Researcher: An aspartate stands out on one strand of this site, a charged residue on a sheet rich in alanines and threonines. It belongs to OsmC, the osmotically inducible protein from Synechococcales, and the binder is an antibody Fv.

Target: MTSRTFQFRLRSSQGGPELTSQSVELERLSEEGDWQPQNPSLSTPPFRLHLIALLLCLHVHLISEARERQIPLQQVLADLSVTVSNSWDLEAVVAAFQLRLDPGASAEARAHASDEAIGAMRQRMQHSPVPRNRPAAVPMTLTIALQN

Starting design: VH: DVQLQESGPSLVKPSQTLSLTCSVTGDSIRAGFWSWIRKFPGNRLEYMGYVSGEGLTLYNPSLKSRISITRDTSKNQYYLDLNSVTTEDTATYYCANELLDYWGQGTLVTVSA VL: DIVLTQSPATLSVTPGNSVSLSCRASQSISNDLHWYQQKSHESPRLLIKAASTRNSGIPSRFSGSGSGTDFTLSINSVETEDFGMYFCQQTYNVPFTFGGGTKLEIK

Modeller: That is target D79, with each chain numbered sequentially rather than by an antibody scheme. All the structures and binding effects here are computed, not measured. Each round is compared with the template, the best design so far.

Researcher: The first round is VH Y50N, in CDR-H2, where the tyrosine hydrogen-bonds to target T143. What happens?

Modeller: It is predicted to impair binding severely, and no reliable pose emerges. Asparagine is polar too, but probably too short to reach the threonine or fill the ring's space.

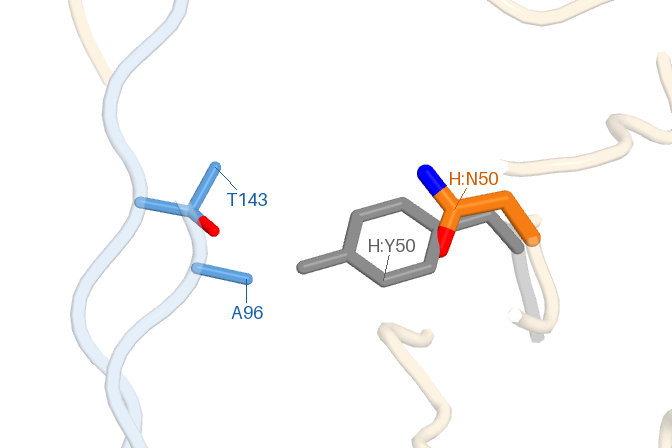
VH Y50N near target A96 and T143, with the old side chain gray, the new one orange and target residues blue. These views use one predicted model apiece and draw its polar contacts as dashes; only those that persist from model to model count as bonds in the text.

Researcher: VL N93, in CDR-L3, hydrogen-bonds to target R122. What about N93D?

Modeller: Predicted affinity is lower, and the Fv's placement becomes uncertain. Aspartate beside arginine looks attractive, but the charge may cost more to strip of water than the pairing repays.

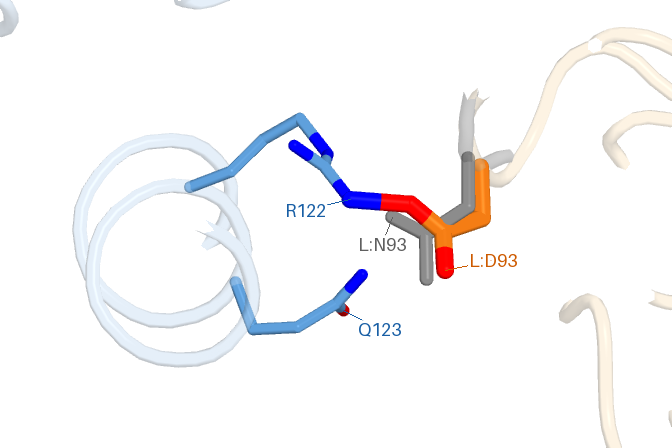
VL N93D with target R122 and Q123.

Researcher: Suppose VH A31S comes with VH Y50K. The CDR-H1 alanine rests against target Q7, and the tyrosine bonds to T143.

Modeller: That is a large predicted loss, with no dependable pose. The earlier Y50 replacement makes losing the ring a plausible cause, though the mutations aren't separated here.

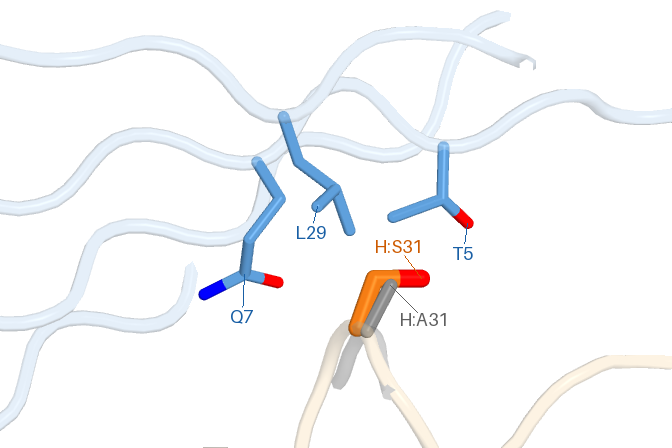
VH A31S, laid onto the earlier design's pose, near target T5, Q7 and L29.

Researcher: VH E54, in CDR-H2, forms a salt bridge with target R9 and lies against D79. How does E54K fare?

Modeller: Predicted affinity is much lower, and the complex is unresolved. Lysine could complement D79, but it may instead crowd this spot and repel R9.

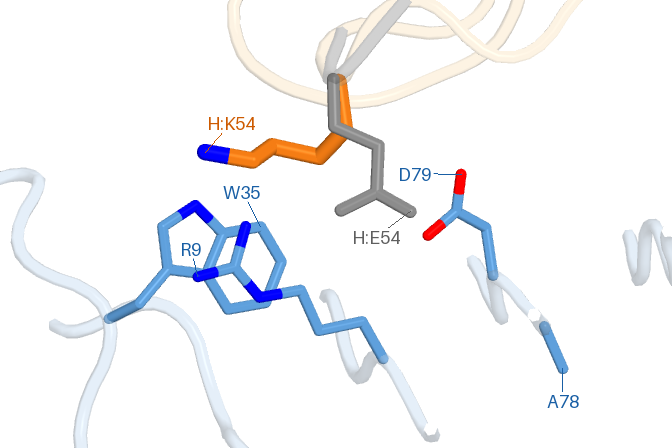
VH E54K with target R9, W35, A78 and D79.

Researcher: Take VH L56V with VL F96Y. The CDR-H2 leucine sits against target L77, D79 and Q98, and the CDR-L3 phenylalanine against T141 and T143.

Modeller: Together they are predicted to impair binding greatly, leaving no trustworthy pose. Valine shortens one packing group and tyrosine adds a hydroxyl to another, so either could be responsible.

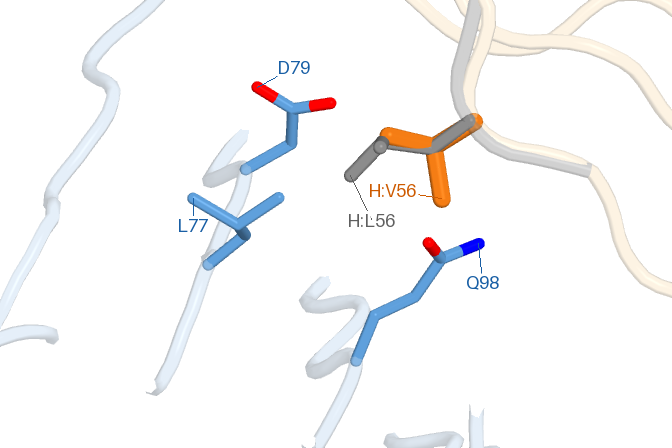
VH L56V, laid onto the earlier design's pose, with target L77, D79 and Q98.

Researcher: And VH L56I alone, at that same contact with target L77, D79 and Q98?

Modeller: It gives a predicted loss and an uncertain pose. Isoleucine matches leucine in size but branches nearer the backbone, which suggests that shape matters here as well as hydrophobicity.

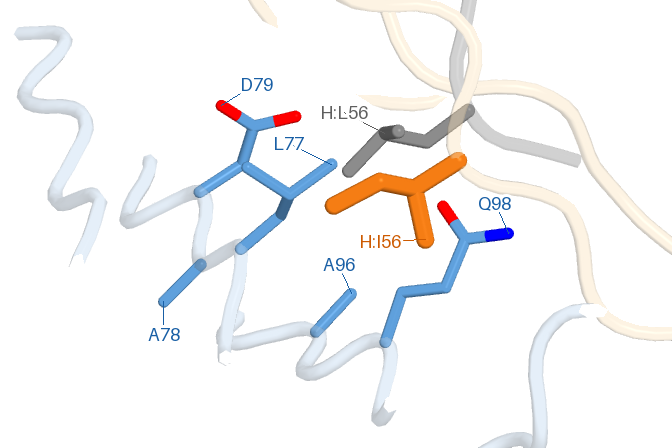
VH L56I with target L77, D79 and Q98.

Researcher: What if VH E54F and L56Y replace both the salt bridge to target R9 and the leucine beside L77?

Modeller: Predicted affinity falls sharply, and the Fv finds no settled position. Two rings so close together may overcrowd the loop near target D79, but their separate effects are unknown.

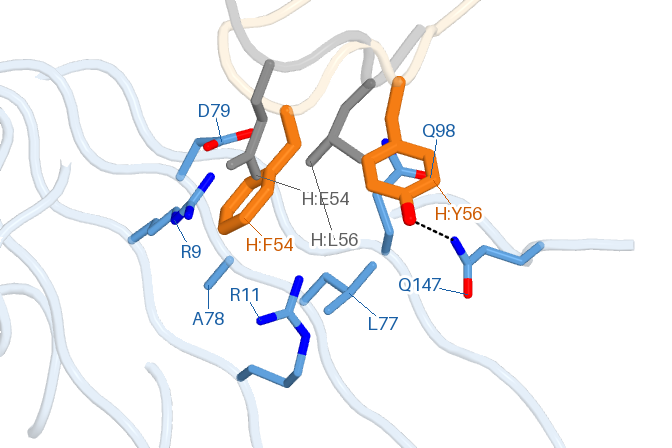
VH E54F and L56Y near target R9, L77, D79 and Q98.

Researcher: Now VH L99N with VL D32L. The CDR-H3 leucine contacts target T83 and A92, while the CDR-L1 aspartate only grazes Q126 and M140.

Modeller: The predicted loss is large, with no convincing pose. One mutation makes a hydrophobic contact polar and the other removes a charge at its position. Either might disturb the fit.

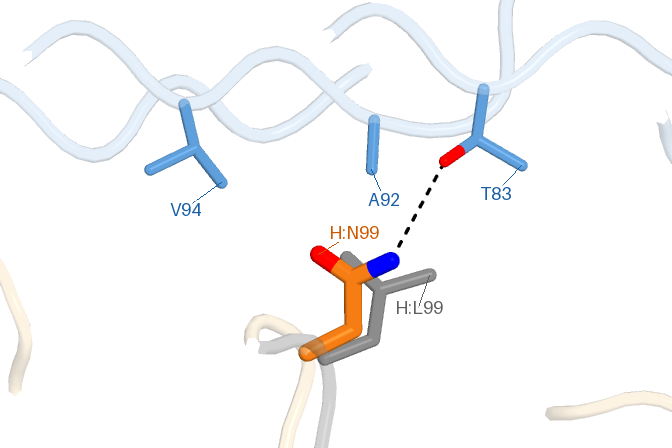
VH L99N with target T83, A92 and V94.

Researcher: What about VL D32G and F96W, changing that light touch on target Q126 and M140 and the ring against T141 and T143?

Modeller: The pair is predicted to impair binding heavily, and its placement is unreliable. Glycine may loosen CDR-L1, or tryptophan may be too bulky for the threonines.

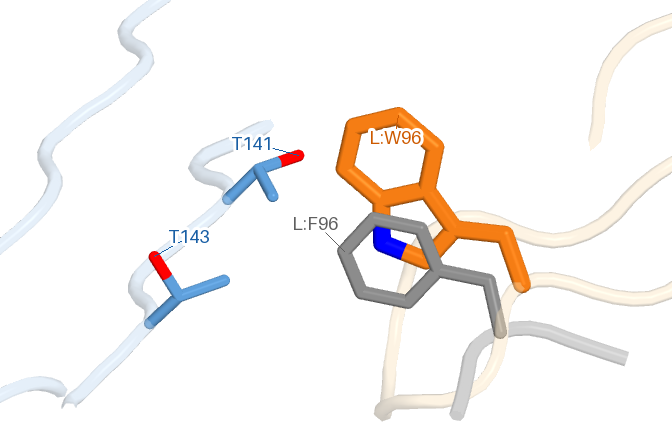
VL F96W with target T141 and T143.

Researcher: VL T53, in CDR-L2, touches target A137 and hydrogen-bonds to its backbone. What does T53L do?

Modeller: Predicted affinity is far lower, without a clear pose. Leucine has no hydroxyl to offer that backbone, and its extra bulk probably sits poorly against the target loop.

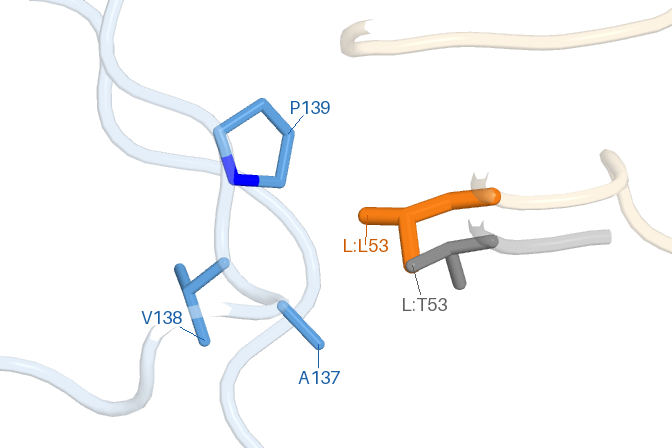
VL T53L with target A137, V138 and P139.

Researcher: What does VL F96Y do by itself, where the ring meets target T141 and T143?

Modeller: It brings a large predicted loss, again with no reliable pose. The added hydroxyl may lack room or a bonding partner. This mutation could account for the result with VH L56V, so valine's own effect stays unknown.

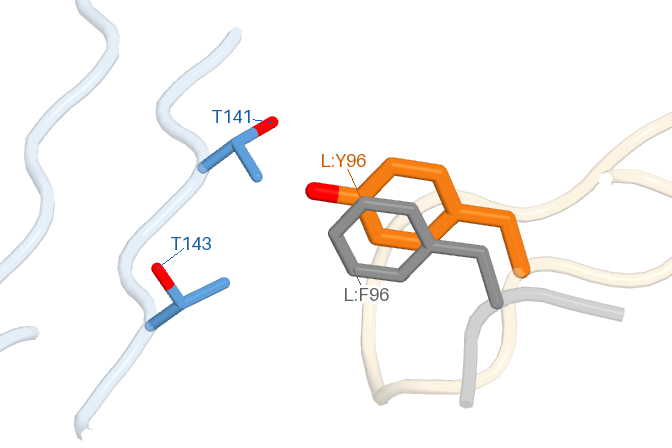
VL F96Y with target T141 and T143.

Researcher: VH G32, in CDR-H1, hydrogen-bonds through its backbone to target Q7. How about G32K?

Modeller: Predicted affinity is essentially unchanged. The backbone bond survives, and lysine touches and hydrogen-bonds to target T5. However, VL K49 loses its bond to the target E91 backbone, and VL T53 its packing on A137. These changes may cancel, and the template is still the starting design.

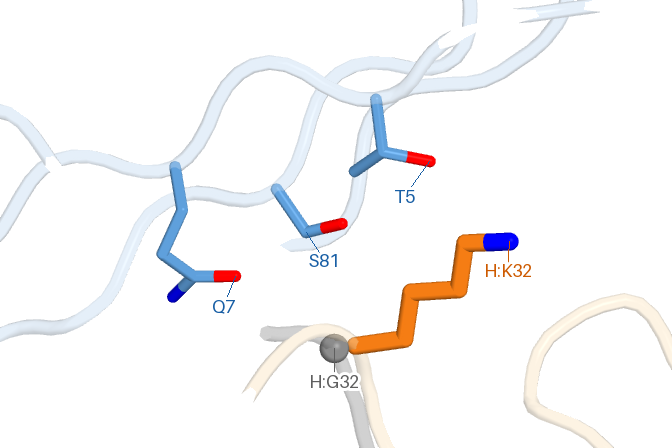
VH G32K with target T5, Q7 and S81.

Researcher: Consider VH E54S, at the glutamate that pairs with target R9 and lies against D79.

Modeller: That is a large predicted gain, and it becomes the template. Serine hydrogen-bonds to target D79, and VL N93 gains packing against R122. Glutamate's repulsion from D79 probably offset its salt bridge. A small neutral donor seems to suit the aspartate without the bulk of lysine or phenylalanine.

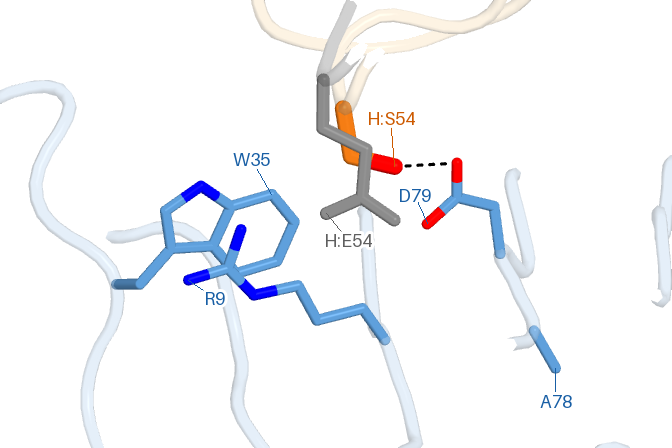
VH E54S with target R9, W35, A78 and D79.

Researcher: On that template, what about VH L56F with VL N31M? The leucine contacts target L77, A78, D79 and Q98, and the CDR-L1 asparagine bonds to the A136 backbone.

Modeller: They are predicted to impair binding, so neither is kept. Phenylalanine retains the leucine's neighbors, but methionine makes no lasting contact. VH F33 also loses its packing on target D79, VL N93 on R122, and VL V94 on T143. The missing hydrogen bond or a shift forced by the ring could explain it.

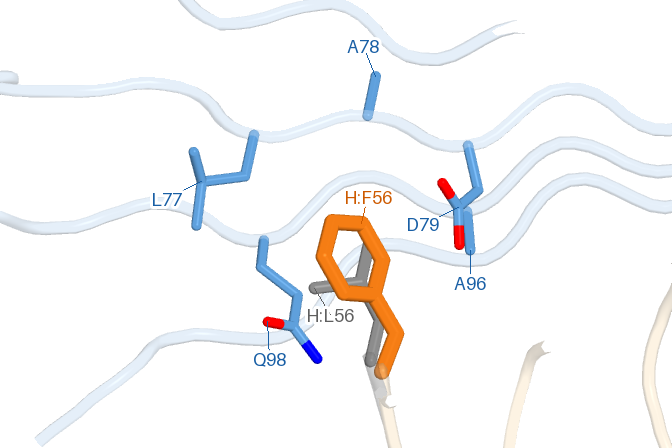
VH L56F with target L77, A78, D79 and Q98.

Researcher: VH E98, in CDR-H3, now hydrogen-bonds to target S81 and T83 and rests on V94. What comes of E98Q?

Modeller: Predicted affinity is higher, and the mutation joins VH E54S in the template. Glutamine makes the same contacts, so they don't explain the difference. A neutral amide may simply be easier to bury against these uncharged residues.

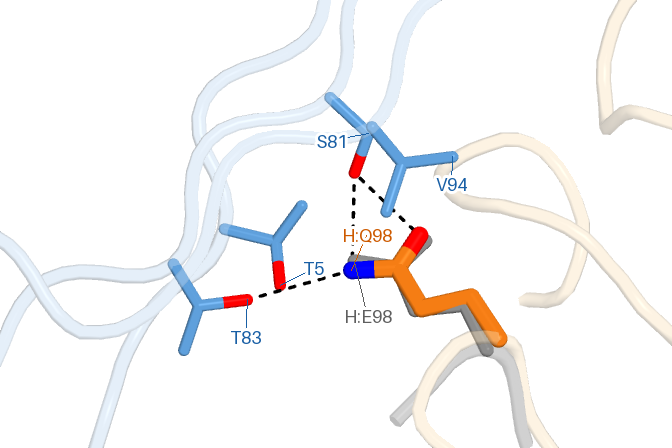
VH E98Q with target S81, T83 and V94.

Researcher: Take VH S52H with VL Y92E. The CDR-H2 serine touches and hydrogen-bonds to target D79. The CDR-L3 tyrosine packs against Q123 and bonds to it, while its backbone bonds to R122.

Modeller: The result is a large predicted loss with no stable placement, and the template stands. Histidine may crowd the aspartate, while glutamate gives up the ring against the target helix. Neither is isolated.

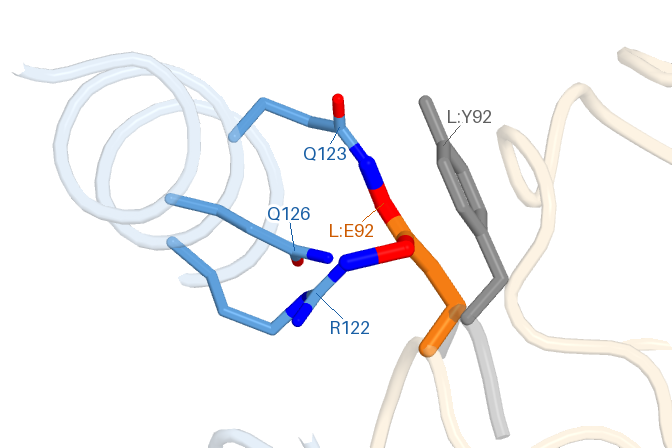
VL Y92E with target R122, Q123 and Q126.

Researcher: What about VH A31G with VL V94F? The alanine lies against target Q7, and the CDR-L3 valine against T143.

Modeller: This pair is predicted to improve binding, and both enter the template. Glycine only brushes target Q7 and L29, while phenylalanine keeps the T143 contact. VH F33 gains packing on target A95, VH L58 reaches A145, and VH S54 adds a backbone bond to D79, though VH Q98 loses its bond to T83. The Fv may settle differently through a more flexible loop or a broader ring, so neither mutation gets sole credit.

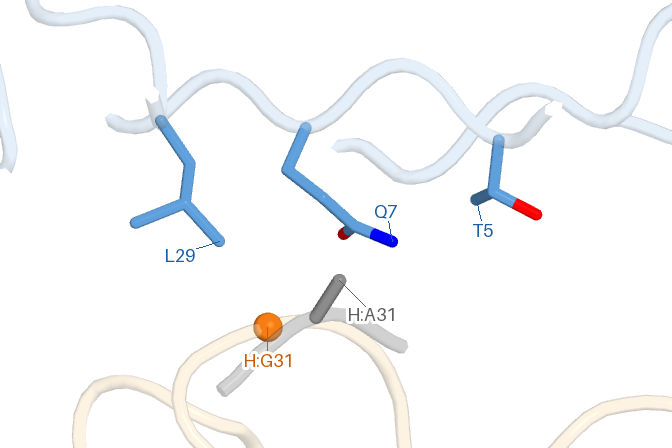
VH A31G with target T5, Q7 and L29.

Researcher: Which design comes out best overall?

Modeller: The one carrying VH A31G, E54S and E98Q with VL V94F. Its predicted affinity is far higher than the starting design's, and its interface is modelled with confidence.

Final design: VH: DVQLQESGPSLVKPSQTLSLTCSVTGDSIRGGFWSWIRKFPGNRLEYMGYVSGSGLTLYNPSLKSRISITRDTSKNQYYLDLNSVTTEDTATYYCANQLLDYWGQGTLVTVSA VL: DIVLTQSPATLSVTPGNSVSLSCRASQSISNDLHWYQQKSHESPRLLIKAASTRNSGIPSRFSGSGSGTDFTLSINSVETEDFGMYFCQQTYNFPFTFGGGTKLEIK

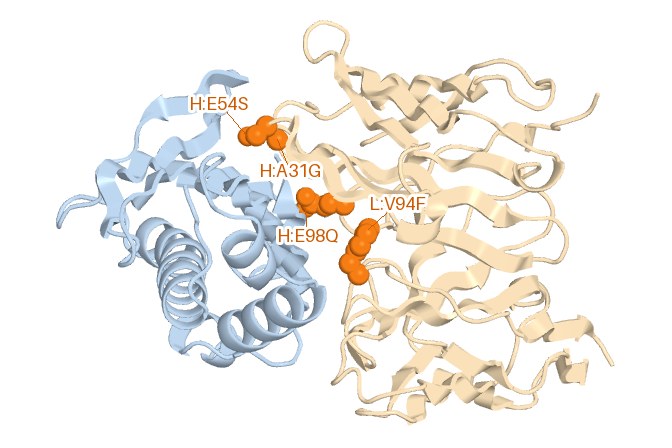
The whole final complex, with the target pale blue, the binder pale orange and side chains that differ from the start as orange spheres.

Researcher: So what does this target want from a binder?

Modeller: The predictions favor small, neutral hydrogen-bond donors around target D79, supplied by VH S52 and S54, with leucine packing alongside at VH 56. Over the sheet, they favor uncharged side chains: VH F33 across target S81 and V94 to A96, VH Q98 by V94, and VH L99 on A92. Target T143 is surrounded by VH Y50 and L58 and VL F94 and F96, where rings appear to fit well, although the evidence for VL F94 is shared with VH G31.

At the edges, the favored design keeps polar partners: VL N31, T53 and K49 for the target backbone at A136, A137 and E91, and VL Y92 and N93 for R122 and Q123. The predictions argue against charge or bulk at VH 54, isoleucine at VH 56, losing the VH Y50 ring, adding a hydroxyl to VL F96, or making VL T53 a leucine. They also favor neutral partners over acids near target R9 and R122, however inviting a salt bridge looks.